Mutating a minibinder against a glyoxalase-like domain-containing protein

Target, a glyoxalase-like domain-containing protein from Actinomycetes: MAEREKGPAFRQVVLDCVDVRALAEFYRRLLVWNYRPGDELPRSGADDKDWLVLRNPDGGAQLAFQQVDRLEEASWPDAEPVPQQLHLDLTVDSVEELDVQHARVLELGGRLRLDRSEDPEEPLRVYVDPAGHPFCVFVV

Starting binder: GRYGFSPEQEADAEEFLRRAAQARSPEELRALQREYAEAMREQGVTVYFVYDRDQNLADVRPLSDFRR

All structures here were computer-generated, and every effect on binding was predicted from them rather than measured.

1. The first design changed binder Leu63, a loop residue resting against target Arg116, to Arg. Predicted affinity after the mutation was reduced, so the starting sequence remained the incumbent. Arg63 put a positive charge beside Arg116, probably trading useful packing for repulsion.

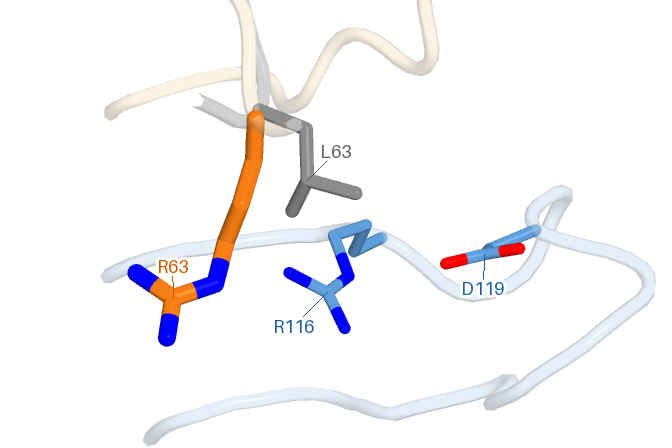
Leu63 to Arg near target Arg116 and Asp119, with the old side chain in gray, the new one in orange and target residues in blue. In every panel, a dashed line is a polar contact in that particular model; the text goes by what most predictions agree on, which may be fewer bonds.

2. Phe49, in the binder's first strand, shared a backbone hydrogen bond with target Asp115 and was mutated to Leu. Modeling suggested that the binder gained affinity, and this became the incumbent. The backbone bond persisted, while binder Gln33 picked up a hydrogen bond to Asp115 and packing against target Glu118. The smaller side chain may have let the helix carrying Gln33 settle closer.

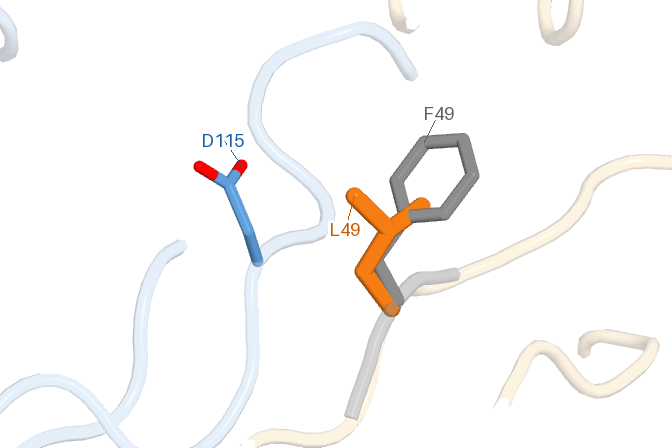
Phe49 to Leu beside target Asp115.

3. Binder Leu63 to Trp replaced the loop residue lying on target Arg116. Compared with the incumbent, it produced looser predicted binding. Trp63 only grazed Arg116, binder Gln55 lost its hydrogen bond to the target's Leu112 backbone, and binder Arg68 lost its salt bridge to target Glu122. The large ring probably fitted poorly and displaced other contacts.

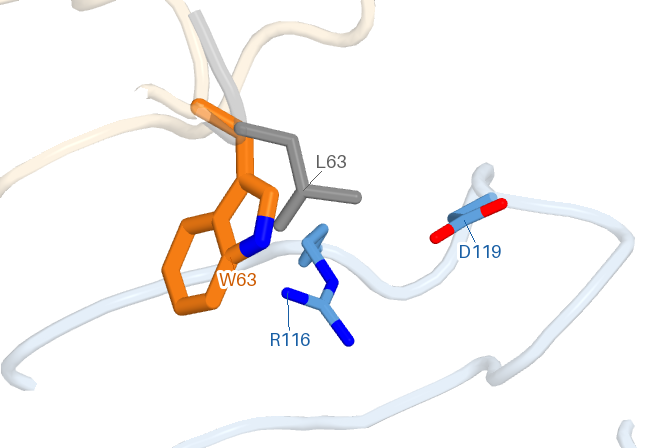
Leu63 to Trp, with target Arg116 and Asp119.

4. Leu57 to Val and Arg67 to Lys came together, both in binder loops. Leu57 had no lasting contact with the target, and Arg67 only brushed target Trp76. The variant's predicted affinity rose above the incumbent's, and both mutations were carried forward. Val57 still made no consistent contact, Lys67 formed a backbone hydrogen bond to Trp76, and binder Arg53 lost its bond to the target's Glu73 backbone. The new bond may have helped, but neither mutation was tested alone.

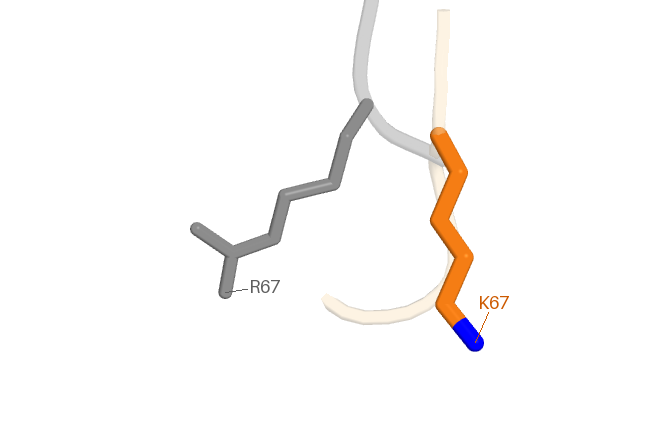
Arg67 to Lys, with no target residue near enough to draw.

5. This design paired binder Thr46 to Arg with Leu49 to Glu. Thr46, in a loop, had leaned on target Asp119, and Leu49 held the backbone bond to target Asp115. Computed affinity after the pair was reduced. Arg46 made salt bridges to target Asp119 and Glu121, but Glu49, though still backbone-bonded, brought a negative charge next to Asp115. Binder Gln33 and Ala37 also stopped packing against target Glu118. Repulsion and lost packing plausibly outweighed the new bridges.

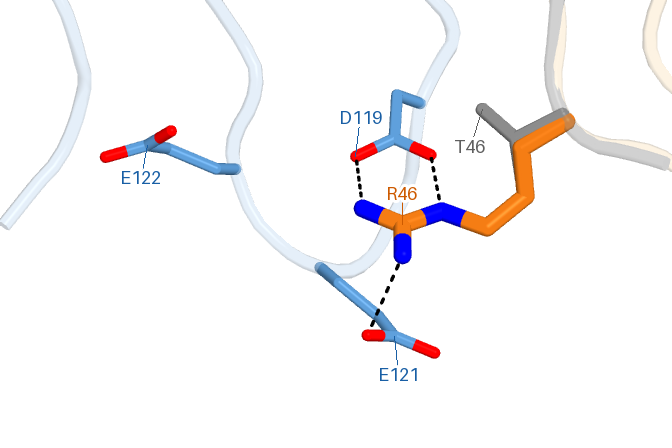
Thr46 to Arg among target Asp119, Glu121 and Glu122.

6. Val47, a binder strand residue in only glancing contact with target Arg116, became Glu. Modeling suggested that the binder lost much of its affinity, and no reliable bound arrangement emerged. So faint a contact does not explain this, although valine suits strands and may have supported the binder's own fold.

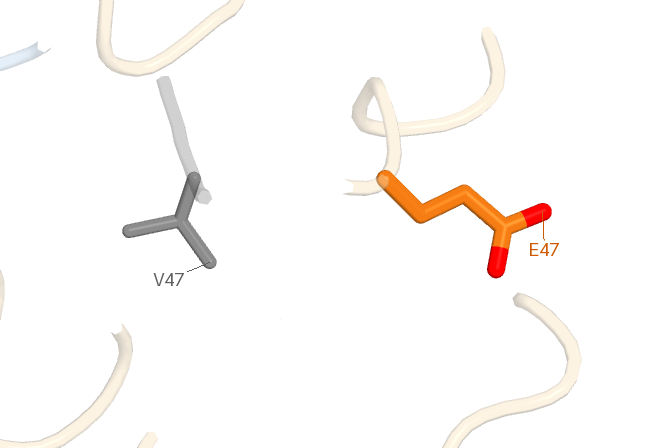
Val47 to Glu laid onto the earlier design's pose, with no target residue near enough to draw.

7. Binder Arg30 to Asn was combined with Phe66 to Ile. Arg30, in the second helix, had formed salt bridges with target Asp99 and Glu118, while Phe66, in the terminal loop, lay against target Trp76, Leu114 and Arg116. The pair produced far looser predicted binding than the incumbent. Asn30 held no steady contact and Ile66 scarcely reached Arg116, so lost charge pairing, lost aromatic packing or both could have been responsible.

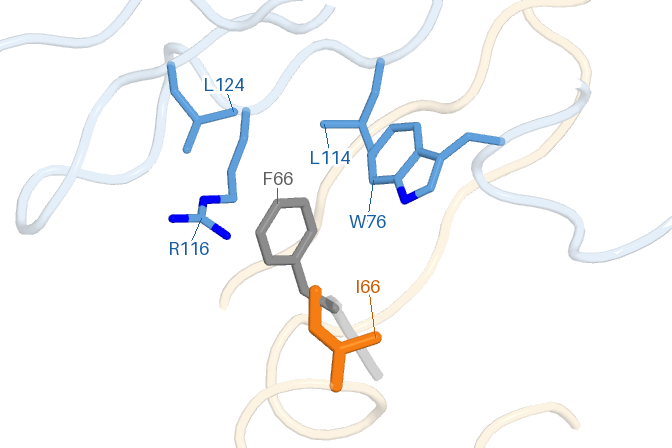
Phe66 to Ile, with target Trp76, Leu114, Arg116 and Leu124.

8. Binder Gln33 to Ser came with Phe66 to Leu. Gln33 had reached from the helix to target Asp115 and Glu118, and Phe66 covered the patch around target Trp76. The variant's predicted affinity sank far below the incumbent's. Ser33 no longer engaged the target, and Leu66 kept target Trp76 and Arg116 but lost Leu114. Both replacements may simply have been too small.

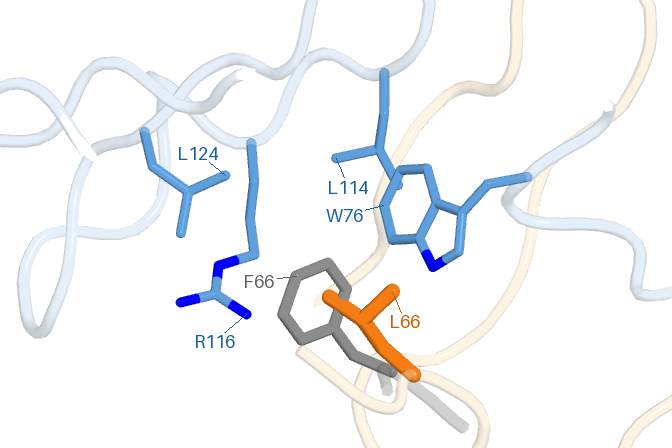
Phe66 to Leu, with target Trp76, Leu114, Arg116 and Leu124.

9. Tyr51, in the binder strand, was mutated to Gln. It had packed against target Leu112 and Arg113 and shared a backbone hydrogen bond with the latter. Predicted affinity afterward was reduced. Gln51 kept those contacts and added a hydrogen bond to the target's Leu114 backbone, and binder Arg30 gained one to target Ser117. The contacts do not explain the loss, though a rigid ring may cover this surface better than a flexible amide.

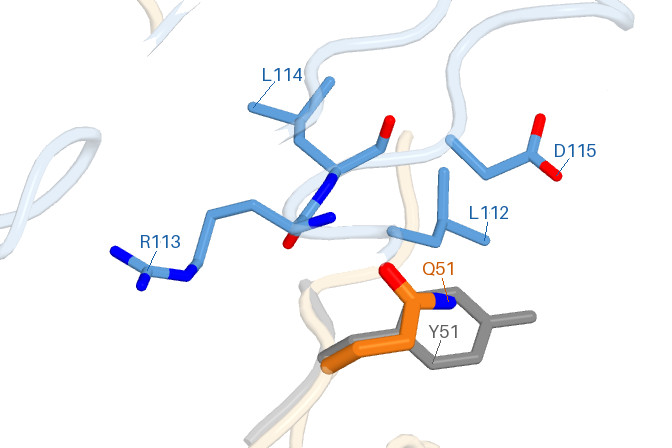
Tyr51 to Gln alongside target Leu112, Arg113, Leu114 and Asp115.

10. Binder Leu49, backbone-bonded to target Asp115, was changed to Lys. Modeling suggested a large loss of affinity, and the binder could not be placed with confidence. Lysine might have been expected to pair with the aspartate, but leucine's nonpolar character apparently mattered more.

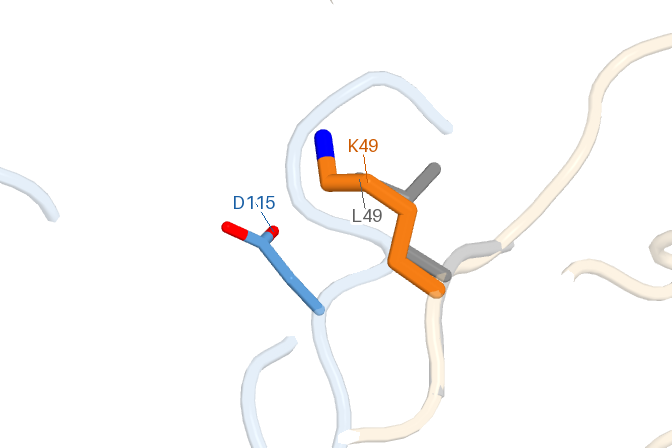
Leu49 to Lys beside target Asp115.

11. Leu49 to His and Tyr51 to Asp altered the binder strand where it paired with target Asp115 and Arg113. Against the incumbent, they produced much looser predicted binding, with no dependable pose. Making both side chains more polar probably undermined the pairing, and aspartate is also a poor strand former.

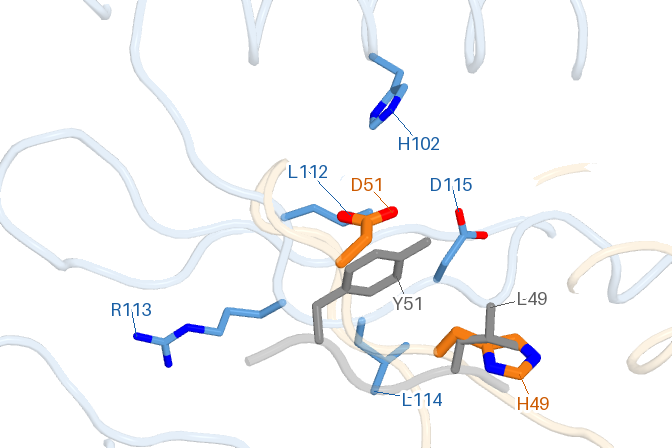
Tyr51 to Asp and Leu49 to His laid onto the earlier design's pose, with target His102 and Leu112 through Asp115.

12. Binder Leu49 to Trp put a different hydrophobic residue opposite target Asp115. The variant's computed affinity fell far below the incumbent's. Trp49 kept the backbone bond and packed against Asp115, but binder Gln33 lost its hold on target Asp115 and Glu118, and binder Arg34 stopped packing against Glu118. Gln33 had also lacked these contacts with Phe49, which suggests that a bulky ring here keeps the helix from seating.

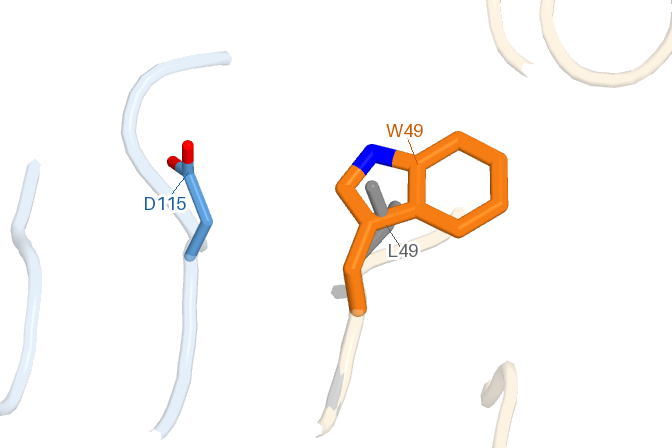
Leu49 to Trp beside target Asp115.

13. Binder Val50 to Glu was paired with Leu63 to Ser. Val50, in the strand, had touched target Pro77, and Leu63 rested on target Arg116. Predicted affinity after these mutations was improved, making this the incumbent. Ser63 hydrogen-bonded to target Asp119, binder Arg41 gained a salt bridge to target Glu118, and binder Phe66 exchanged target Arg116 for Pro77 and Val126. Glu50 sat near the like-charged target Asp78, so the small polar serine seems the likelier contributor, though no design isolated it.

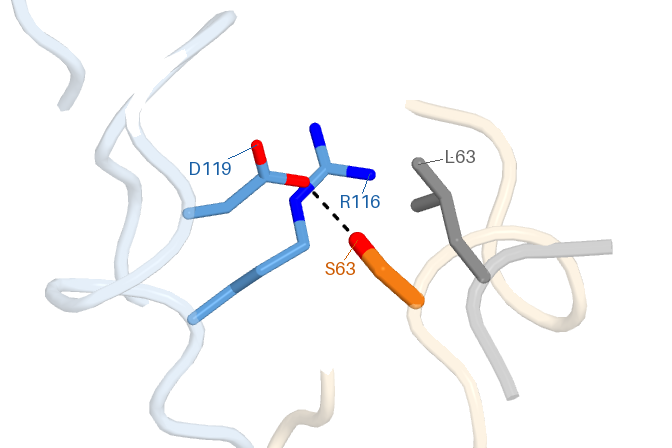
Leu63 to Ser, with target Arg116 and Asp119.

14. Binder Arg30 to Val came with Leu49 to Lys. Arg30 had bridged target Asp99 and Glu118 and hydrogen-bonded to Ser117, while Leu49 paired with target Asp115. Modeling suggested that the binder lost a great deal of affinity and had no well-defined pose. Lys49 had done similar harm alone, so this said little about Val30.

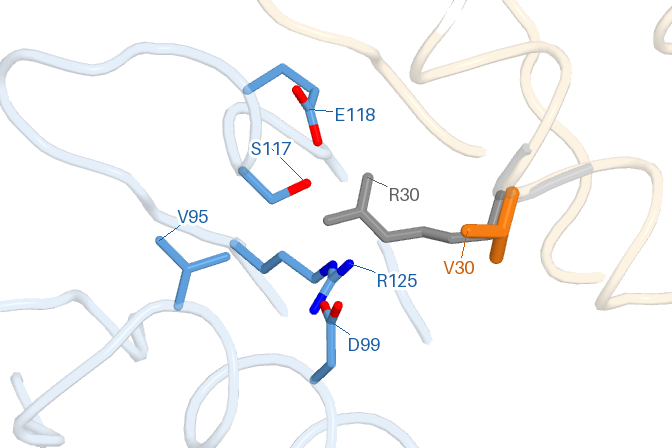
Arg30 to Val laid onto the earlier design's pose, with target Asp99, Ser117, Glu118 and Arg125.

15. Binder Tyr51 to Leu and Ser63 to Tyr replaced the ring lying on target Leu112 and Arg113 and the serine bonded to target Asp119. They produced far looser predicted binding than the incumbent, without a trustworthy complex. Losing the ring at 51 and adding bulk at 63 had each been unfavorable before, so both may have contributed.

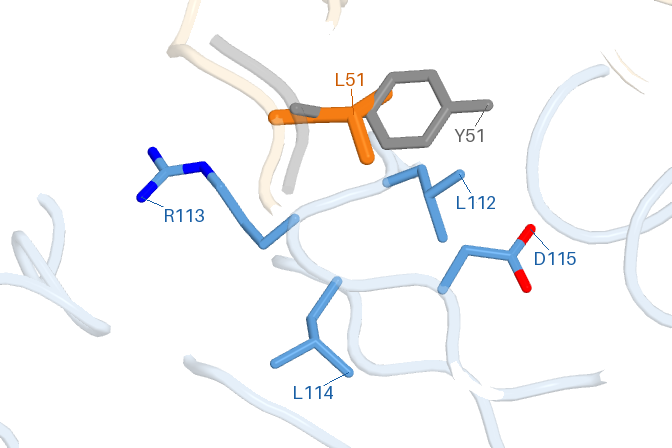
Tyr51 to Leu alongside target Leu112, Arg113, Leu114 and Asp115.

16. Binder Leu49 to Lys was combined with Tyr51 to Trp, at the strand positions bonded to target Asp115 and Arg113. The variant's predicted affinity dropped far below the incumbent's, and its placement was uncertain. Lys49 could account for that by itself, leaving open whether position 51 tolerates a larger ring.

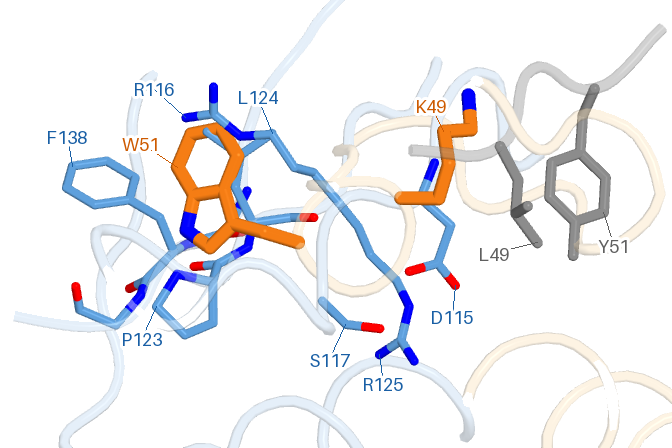
Tyr51 to Trp and Leu49 to Lys laid onto the earlier design's pose, with target residues including Asp115, Arg116 and Leu124.

17. Binder Arg30 to Trp accompanied Ser63 to Arg. Arg30 had engaged target Asp99, Ser117 and Glu118, and Ser63 bonded to target Asp119. Computed affinity afterward was sharply reduced, and no convincing pose was found. Tryptophan cannot form arginine's salt bridges, and Arg63 may again have been repelled by target Arg116.

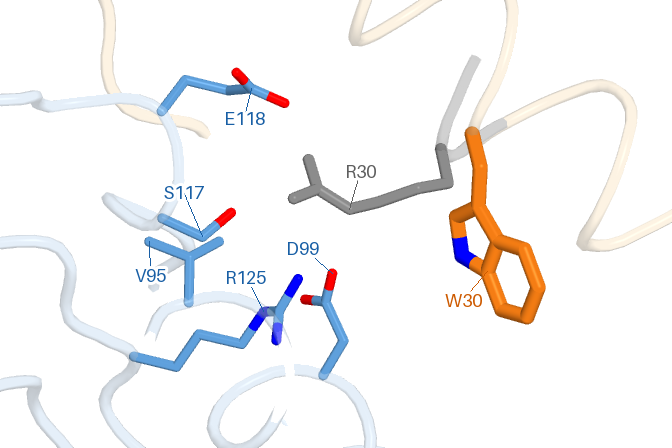
Arg30 to Trp, with target Val95, Asp99, Ser117, Glu118 and Arg125.

18. Binder Arg34 to Asn was paired with Arg68 to Val. Arg34, in the second helix, had a salt bridge to target Asp99. The terminal Arg68 bridged target Asp89 and Glu122 and lay against Leu124, Cys136 and Phe138. Modeling suggested a severe loss of affinity, with no settled binding mode. Removing positive charges from acidic sites was the likely cause, though the two effects could not be separated.

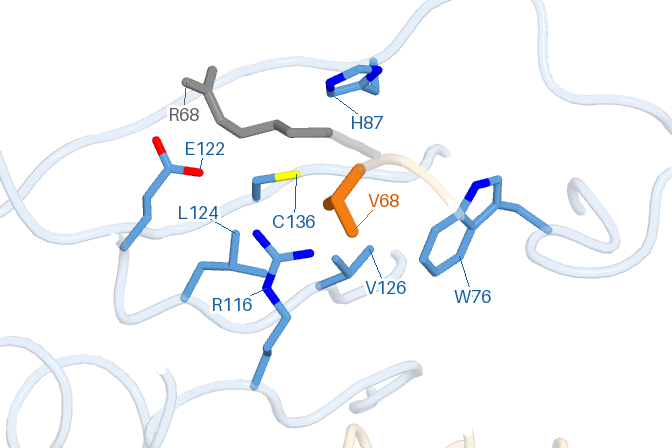
Arg68 to Val, with target residues including His87, Glu122, Leu124 and Cys136.

The best design overall was number 13, predicted to bind far better than the start. It carried Phe49 to Leu, Val50 to Glu, Leu57 to Val, Leu63 to Ser and Arg67 to Lys.

Final binder: GRYGFSPEQEADAEEFLRRAAQARSPEELRALQREYAEAMREQGVTVYLEYDRDQNVADVRPSSDFKR

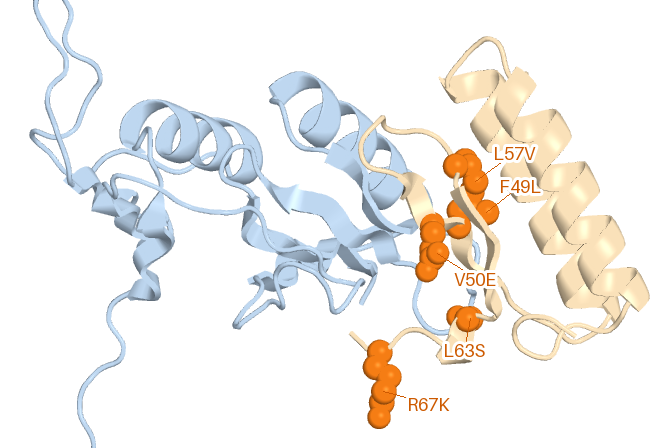
The whole final complex, with the target in pale blue, the binder in pale orange and side chains that differ from the start as orange spheres.

The predictions favored a binder whose strand paired backbone to backbone with target Arg113 and Asp115. Along that strand they preferred a medium-sized hydrophobic Leu at 49 and an aromatic Tyr at 51, with Val retained at 47. On the binder's helix, Arg30, Arg34 and Arg41 met the acidic patch formed by target Asp99 and Glu118, and Gln33 supplied hydrogen bonds to target Asp115 and Ser117. In the binder's tail, the favored set was a small polar Ser63 for target Asp119, an aromatic Phe66 for the hydrophobic patch around target Trp76, and a long, positive Arg68 for target Asp89 and Glu122. Support for these helix and tail choices came mostly from paired mutations and was therefore less certain. The predictions disfavored a charge or a large ring at binder position 49, Glu at 47, Gln at 51, and bulk or positive charge at 63, along with designs that stripped the interface arginines or shrank Phe66.